# Substitutions in a nanobody designed against an Ideonella META domain

The target was a META domain-containing protein from Ideonella, and the sequence shown may be just one domain of it.

Target sequence: MEHRPLRGTYWKVVELGGAKVAVSDRVQEPHLNFSASELRVSGSSGCNRLMGSFEHQGAALKFGPLAGTRMACLEPALASQEQQIFTQLQRVRSYRIHGDDLALLDATGQVSLKLQSVMLR

Starting nanobody (VHH): QVQLQESGGGLVQAGGSLRLSCAASGSTFSKLGIGWYRQAPGKQRELVAVIFRDMTYYADSVKGRFTISRDNAKNTVYLQMDSLRPEDTAVYYCNAIASIIGGEDYWGQGTQVTVSS

Predicted complex (target, then binder):
């Protein structure tokens, strides 16, 4: 079975802390892109763009400082979800990929985020 | 913390160009992410462009026409706006990129850009 590479793939966030993410047509779907050529990550937390750095060696993965833009997030559920995305990303210490599925894991091996690749991007 | 000042707005005919400046104070400027936003009357503020280290992002509506750049020697971020359209008319604001916590309240006066047909 071929697995998507971590870097150079568009990763749509589908679960956060065990719950499916909420999506609205008024905001961008939450997603991550790990740059193929630099140790940079970018994407969306929904209401805002997120940007930062990461360290990656084998299955070990740790985000450096993350910054987000300052767009108002008017729906309380989306605002709470956005904040949780930033919180959970800072807890990530490793990852697993199986086919099109990416799991970001915390230090205890629990899944912090689940993501799915969007093919042919 | 850093202090930011927008400037460079004005009146221009469609197809023209303007360069906006976001001047910052502080020794950590090169590590600072800066976003440009705009708000037209009766509309929500929208993101226009972001620069953070060597990374940039542009809203689809301005991609290919606007260029964000940084001059660390002058502690300034620029938004070069080319091929301006009447739809680009808005007050333009710059603000630091930060974690999403807090800080929803403070925006500067901005700089008015008016594009006449």
């Amino acid at each position: 079975m071929e697995h998507r590479p971590l870097r150079g793939t568009y990763w749509k966030v589908v679960e956060l802390g065990g719950a499916k993410v909420a999506v609205s047509d008024r905001v961008q779907e939450p997603h991550l892109n790990f740059s193929a050529s630099e140790l940079r990550v970018s994407g969306s937390s929904g209401c805002n763009r997120l940007m930062g750095s990461f360290e990656h060696q084998g299955a070990a993965l740790k985000f450096g400082p993350l910054a987000g833009t300052r767009m108002a997030c008017l729906e309380p559920a989306l605002a709470s979800q956005e904040q949780q995305i930033f919180t959970q990303l800072q807890r990530v210490r490793s990852y697993r990929i199986h086919g099109d599925d990416l799991a970001l894991l915390d230090a205890t091996g629990q899944v912090s985020l689940k993501l799915q690749s969007v093919m042919l991007r | 913390q850093v202090q930011l000042q927008e400037s460079g707005g004005g009146l221009v005919q469609a197809g023209g160009s303007l360069r906006l400046s976001c001047a910052a104070s502080g020794s950590t400027f090169s590590k600072l992410g800066i976003g440009w936003y705009r708000q037209a009357p009766g509309k929500q503020r929208e993101l226009v462009a972001v620069i953070f280290r060597d990374m940039t992002y542009y809203a689809d509506s301005v991609k290919g026409r606007f260029t964000i750049s940084r001059d660390n020697a002058k502690n300034t971020v620029y938004l070069q706006m080319d091929s301006l359209r009447p739809e680009d008319t808005a007050v333009y604001y710059c603000n630091a990129i930060a974690s999403i916590i807090g800080g929803e309240d403070y925006w500067g006066q901005g700089t008015q850009v008016t594009v006449s047909s």

The starting design could not be placed on the target with confidence, so it had no dependable contacts. All structures and outcomes here are computed predictions rather than measurements, and real binding may differ. Residues are numbered sequentially along each chain, not by an antibody scheme, and each candidate was built from and compared with the best design so far.

## 1. I100V

The CDR3 substitution I100V was computed to be neutral. Valine is one carbon smaller than isoleucine, and neither version gave the binder a reliable placement. The starting design was retained.

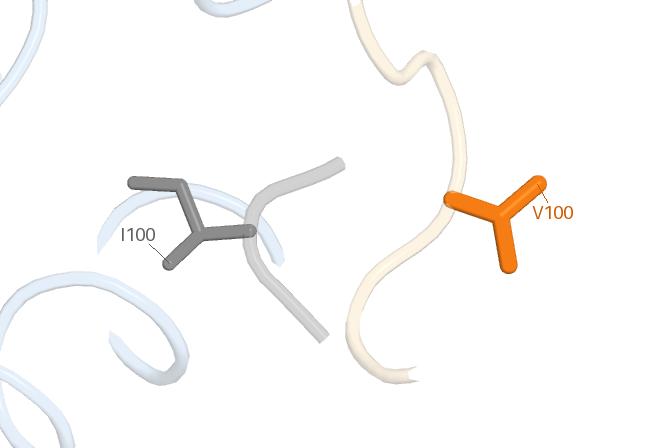
I100V, with the old binder laid onto the new pose and no target residue near enough to draw; close-ups show old side chains in gray, new ones in orange and target residues in blue. Each close-up shows one of several predicted models, with close polar atoms joined by dashes; the description keeps to bonds found in a majority of the models.

## 2. I97E and I100L

Together, I97E and I100L in CDR3 were computed to be unfavorable. One replaced a hydrophobic side chain with an acid, and the other moved a branch point. With the binder's position still uncertain, no contacts could explain the decline, and both were dropped.

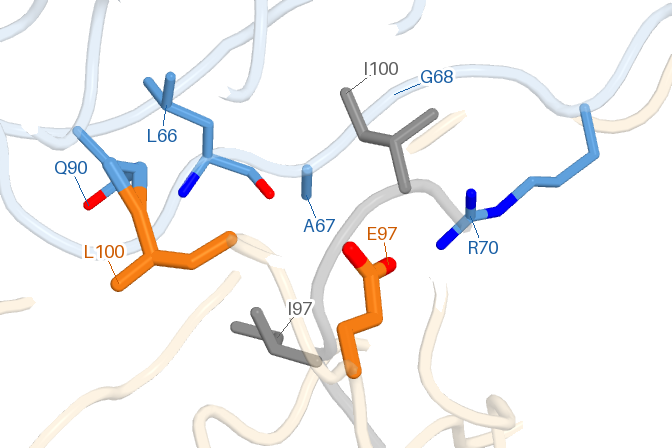
I97E and I100L near target L66, A67, G68, R70 and Q90, with the old binder laid onto the new pose.

## 3. F52I

In CDR2, F52I was computed to be unfavorable and was not kept. It exchanged a flat aromatic ring for a smaller, branched side chain. The ring may have been useful, but neither design had a trustworthy interface to show how.

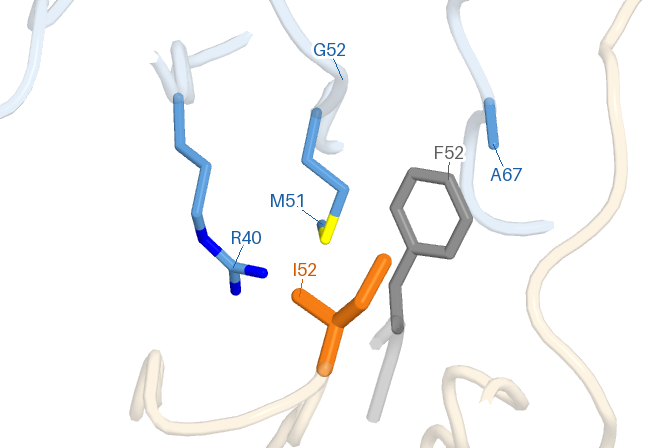
F52I with target R40, M51, G52 and A67.

## 4. A96Y and S99A

The CDR3 pair A96Y and S99A was computed to make little difference. Adding a bulky ring at one position and removing a hydroxyl at the other left the placement unresolved. Neither substitution was carried forward.

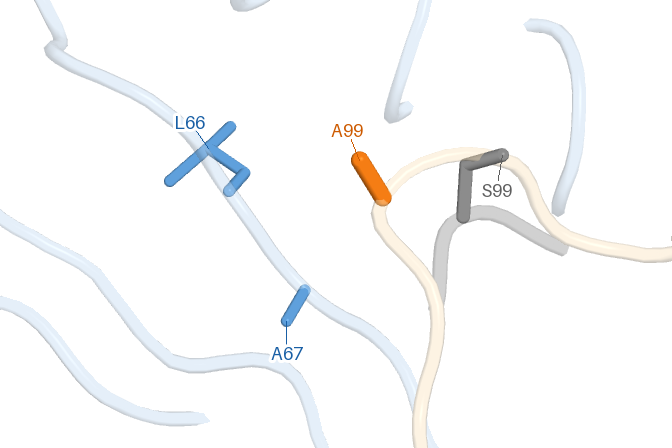
S99A beside target L66 and A67.

## 5. G33M and I100V

Combining G33M in CDR1 with I100V in CDR3 was computed to be strongly favorable, and this candidate became the best design so far. A well-defined pose appeared. The binder's M33 lay against the target's strand residue M51 and loop residues A67, G68 and T69, while its V100 met the target's L66 and, on a helix, F86.

Glycine has no side chain, so methionine probably supplied a missing hydrophobic anchor, flexible enough to follow this surface. Since I100V alone had been neutral, G33M appeared to make the difference, though it may have needed the valine alongside it.

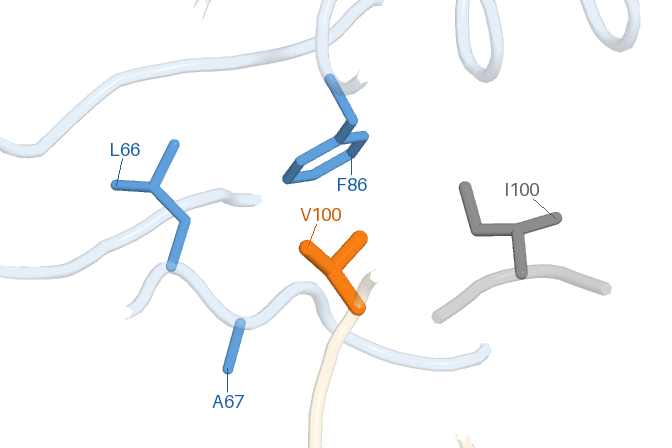
I100V with target L66, A67 and F86, the old binder laid onto the new pose.

## 6. F52K and Y57Q

The CDR2 substitutions F52K and Y57Q were computed to be strongly unfavorable and were discarded. The binder's F52 had rested on target M51, P65 and A67, and its Y57 on target R49. Without these rings, the pose became unreliable. A charged lysine plausibly suited that nonpolar patch poorly, but the pair did not separate the effects.

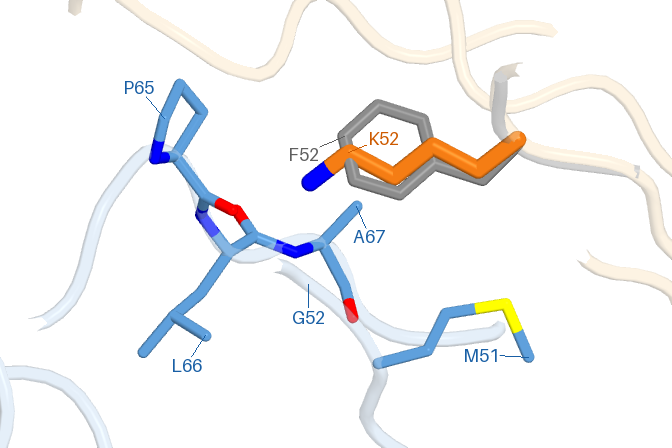
F52K near target M51, G52, P65, L66 and A67, with the variant laid onto the earlier design's pose.

## 7. M33I and V100E

M33I with V100E was also computed to be strongly unfavorable. The binder lost its defined placement, which had set M33 on target M51 and A67 to T69, and V100 on target L66 and F86. Isoleucine is shorter and stiffer than methionine, and glutamate would bring a charge to a hydrophobic site. Either could have been responsible, and neither was kept.

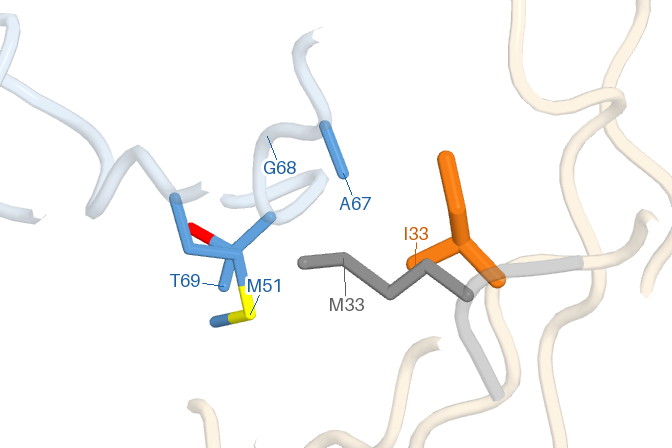
M33I with target M51, A67, G68 and T69.

## 8. R53L

On its own, R53L in CDR2 was computed to be strongly favorable, giving a new best design so far. The binder's arginine had only grazed target P65, whereas leucine settled against the strand residues R40 and G52 of the target. Nearby, binder F52 gained contact with target L66, and binder M55 lost contact with target G52.

Leucine can lie along the hydrocarbon portion of an arginine without repelling its charged tip, which may explain why it suited the neighborhood of target R40.

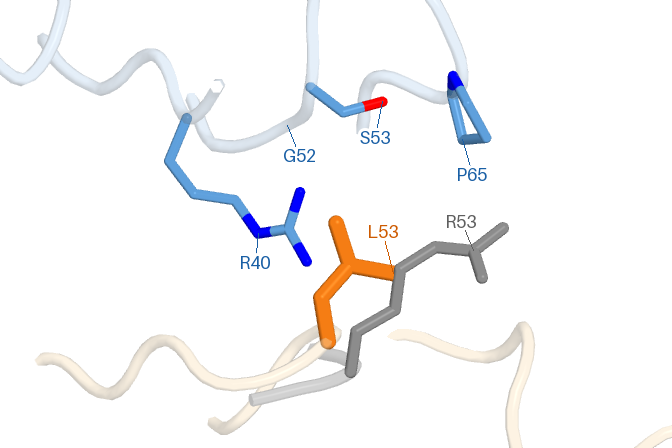
R53L among target R40, G52, S53 and P65.

## 9. I97L and D105S

The computed effect of I97L and D105S, both in CDR3, was strongly unfavorable, so they were rejected. The binder's I97 and D105 had both touched target R70, with D105 forming a salt bridge. L97 met target A67 instead, and S105 scarcely reached R70. Binder V100 also gained target P65, while binder L53 left target R40. The weakened hold on R70 was a likely cost, although neither substitution was tested alone.

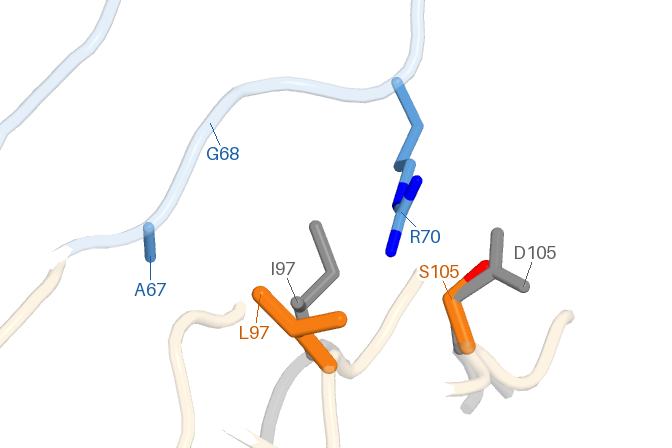
I97L and D105S with target A67, G68 and R70.

## 10. F52D and Y57V

Introducing F52D and Y57V was computed to be strongly unfavorable. Binder F52 had covered target M51, G52 and P65 to A67, and binder Y57 had lain on target R49 and M51. As in candidate 6, replacing both rings left no dependable pose, suggesting that one or both supplied important surface contact. The aromatic residues stayed.

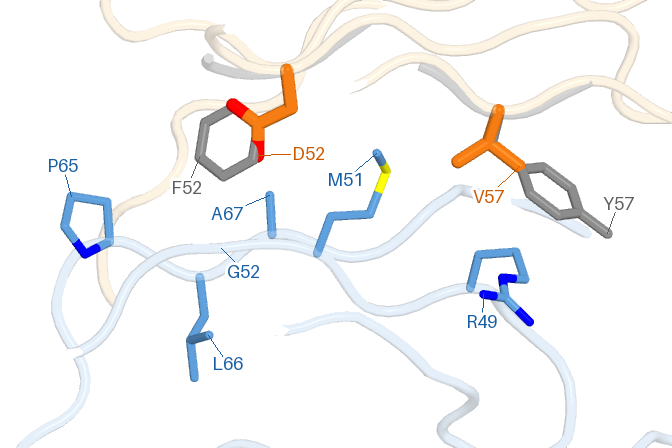
F52D and Y57V near target R49, M51, G52, P65, L66 and A67, with the variant laid onto the earlier design's pose.

## 11. M55Q and S99L

M55Q in CDR2 and S99L in CDR3 were jointly computed to be unfavorable and were set aside. Binder M55 had touched target R40, S42 and M51. Glutamine kept R40 and M51, lost S42 and hydrogen-bonded to the backbone of target G52. Binder L99, like the serine, only brushed target L66, and binder I101 lost contact with target Q90. The new hydrogen bond may not have repaid the cost of placing a polar amide against the target.

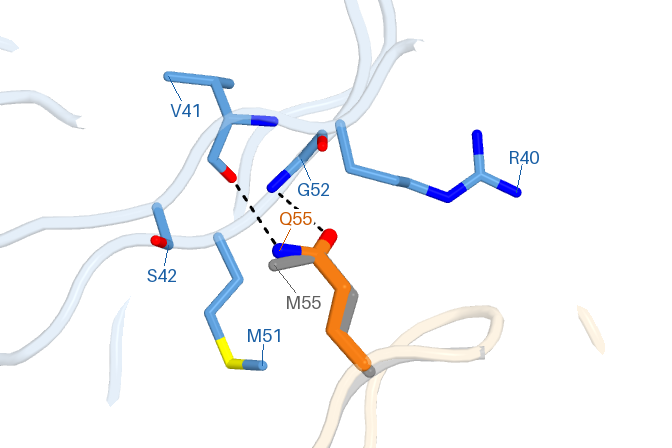
M55Q with target R40, V41, S42, M51 and G52.

## 12. D54R and D105Y

The candidate carrying D54R and D105Y was computed to be unfavorable and went no further. Binder D54 had formed a salt bridge with target R40 while sitting near the like-charged target E38. R54 paired with E38 instead. Binder Y105 still touched target R70 but could not replace the aspartate's salt bridge.

Elsewhere, binder L53 gained a backbone hydrogen bond to target R40 and binder M55 regained target G52, while binder F52 and W107 lost target L66 and R70, respectively. As in candidate 9, losing the acid beside R70 may have mattered.

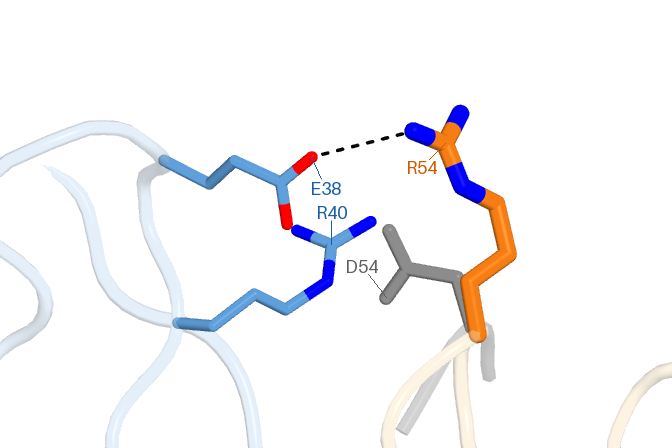
D54R between target E38 and R40.

## 13. F52Y and N95H

F52Y in CDR2 together with N95H in CDR3 was computed to be favorable, and both entered the best design so far. Binder Y52 kept the ring's contacts with target M51, G52 and A67, gave up L66, and now hydrogen-bonded to the backbone of P65. Binder H95 lay against target R70, which the asparagine had hardly reached.

Around them, binder V50 gained target M51 and binder M55 gained target G52. The binder's M33, L53 and I97 lost the target's T69, G52 and R70, respectively. Both the added hydroxyl and the histidine ring offered plausible benefits, so neither could take sole credit.

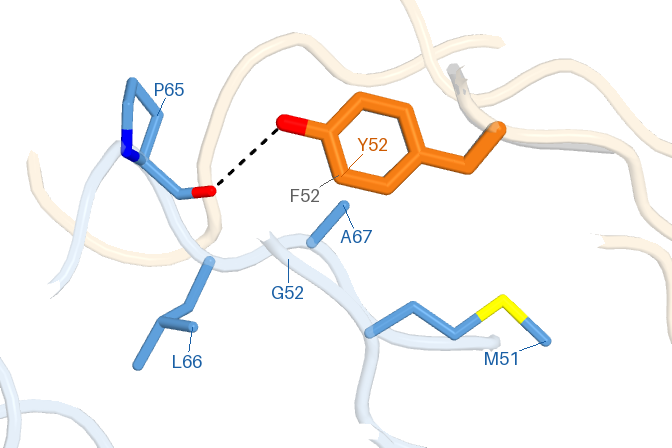
F52Y with target M51, G52, P65, L66 and A67.

## 14. Y52V and Y57Q

Making Y52V and Y57Q was computed to be strongly unfavorable, and both tyrosines were retained. Of its predecessor's partners, binder V52 kept only target M51, and the hydrogen bond to P65 was gone. Binder Q57 still touched target R49 and M51 and added a hydrogen bond to R49. Binder Y37 and V100 gained target M71 and G68, respectively, while binder L53 lost target R40.

Because glutamine preserved the contacts at position 57, the smaller side chain at 52 was the likelier cause.

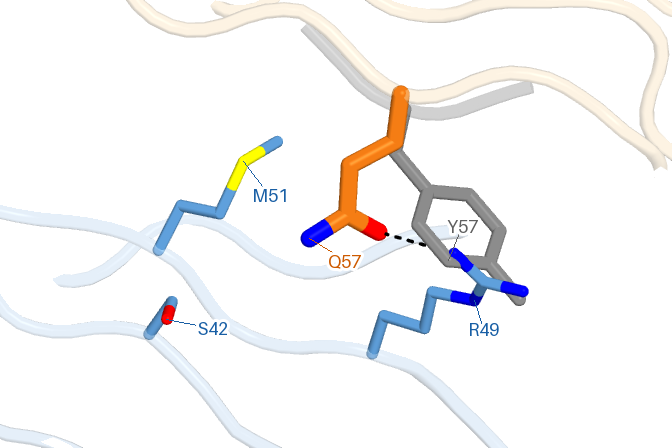
Y57Q beside target S42, R49 and M51.

## 15. L53V and D54E

The conservative CDR2 pair L53V and D54E was computed to be roughly neutral and was not adopted. Binder V53 stayed against target R40. Binder E54 only skimmed R40, losing both the salt bridge and the close approach to target E38, changes that may have offset each other.

Binder M33 regained target T69, binder V50 lost target M51, and binder Y52 lost target A67 and its hydrogen bond to P65. That bond therefore seemed not to be essential.

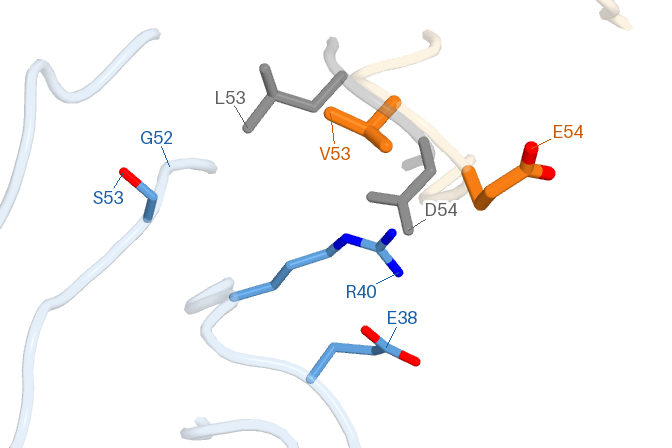
L53V and D54E with target E38, R40, G52 and S53.

## 16. Y52W

Y52W alone was computed to be unfavorable, so tyrosine remained. The binder's tryptophan touched target R40, M51, G52 and S53, giving up A67 and the hydrogen bond to P65. Its binder neighbors V50, L53 and M55 lost target M51, R40 and G52, respectively. The larger ring apparently fitted less well between strand and loop, and disturbed the rest of CDR2.

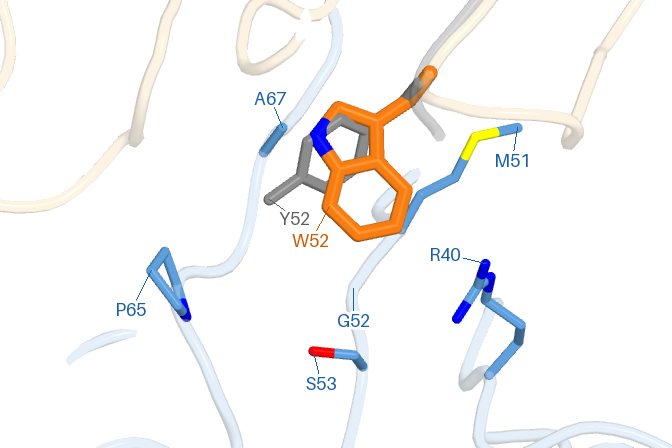
Y52W among target R40, M51, G52, S53, P65 and A67.

## 17. I101N

The computed effect of I101N in CDR3 was about neutral, and it was not carried forward. Binder I101 had leaned on the target's helical F86, T87 and Q90. Asparagine kept only Q90 but hydrogen-bonded to it, perhaps compensating for the lost hydrophobic contact. Binder M33 regained target T69, and binder D105 lost its close packing against target R70.

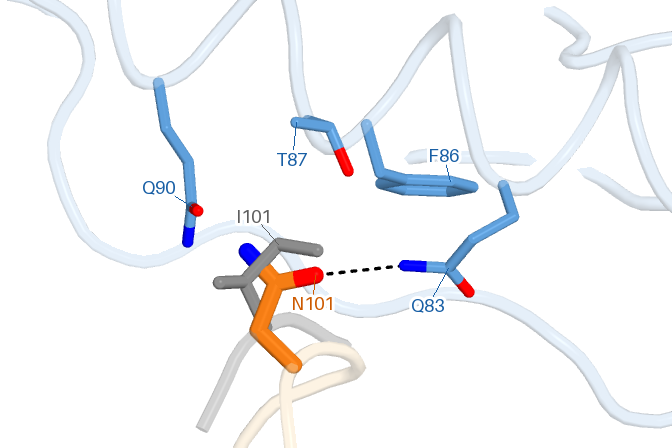
I101N with target Q83, F86, T87 and Q90.

## The best design overall

Candidate 13 was the best overall, carrying G33M, F52Y, R53L, N95H and I100V. It was computed to be far more favorable than the start, with a confidently predicted interface.

Final sequence: QVQLQESGGGLVQAGGSLRLSCAASGSTFSKLMIGWYRQAPGKQRELVAVIYLDMTYYADSVKGRFTISRDNAKNTVYLQMDSLRPEDTAVYYCHAIASVIGGEDYWGQGTQVTVSS

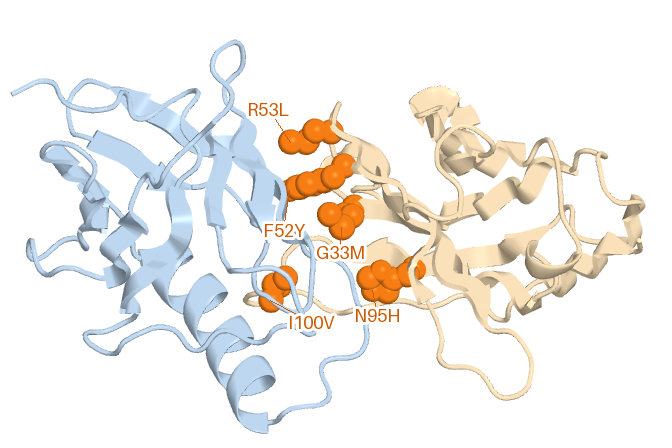
The whole final complex, with the target in pale blue, the binder in pale orange and side chains that differ from the start as orange spheres.

## What this target wants from a binder

The predictions favored hydrophobic coverage of target M51 and the loop from P65 to T69. On the binder, that meant methionine at 33 and a phenylalanine or tyrosine ring at 52, supported by V50, M55 and Y57. Beside target R40, binder position 53 was better with a nonpolar side chain than with arginine. Leucine gave a large gain, and valine appeared tolerable.

Target R70 was another focus, met by binder H95, an acid at 105, and the framework residues Y37 and W107, with Y37 hydrogen-bonding to its backbone. Binder L47 covered neighboring target T69 and M71. Toward the helix, a small hydrophobic V100 on the binder touched target A67 and F86 and made a backbone-to-backbone hydrogen bond with L66. Binder position 101 accepted isoleucine or asparagine, and the salt bridge from binder D54 appeared dispensable.

The predictions argued against tryptophan or smaller aliphatic residues at binder position 52, and against arginine at 53. They also disfavored charges at 52 or 100, isoleucine at 33 and removal of the acid at 105, though each of these was seen only alongside another substitution. Throughout, a new hydrogen bond or salt bridge did not guarantee a better prediction when the surrounding packing was lost.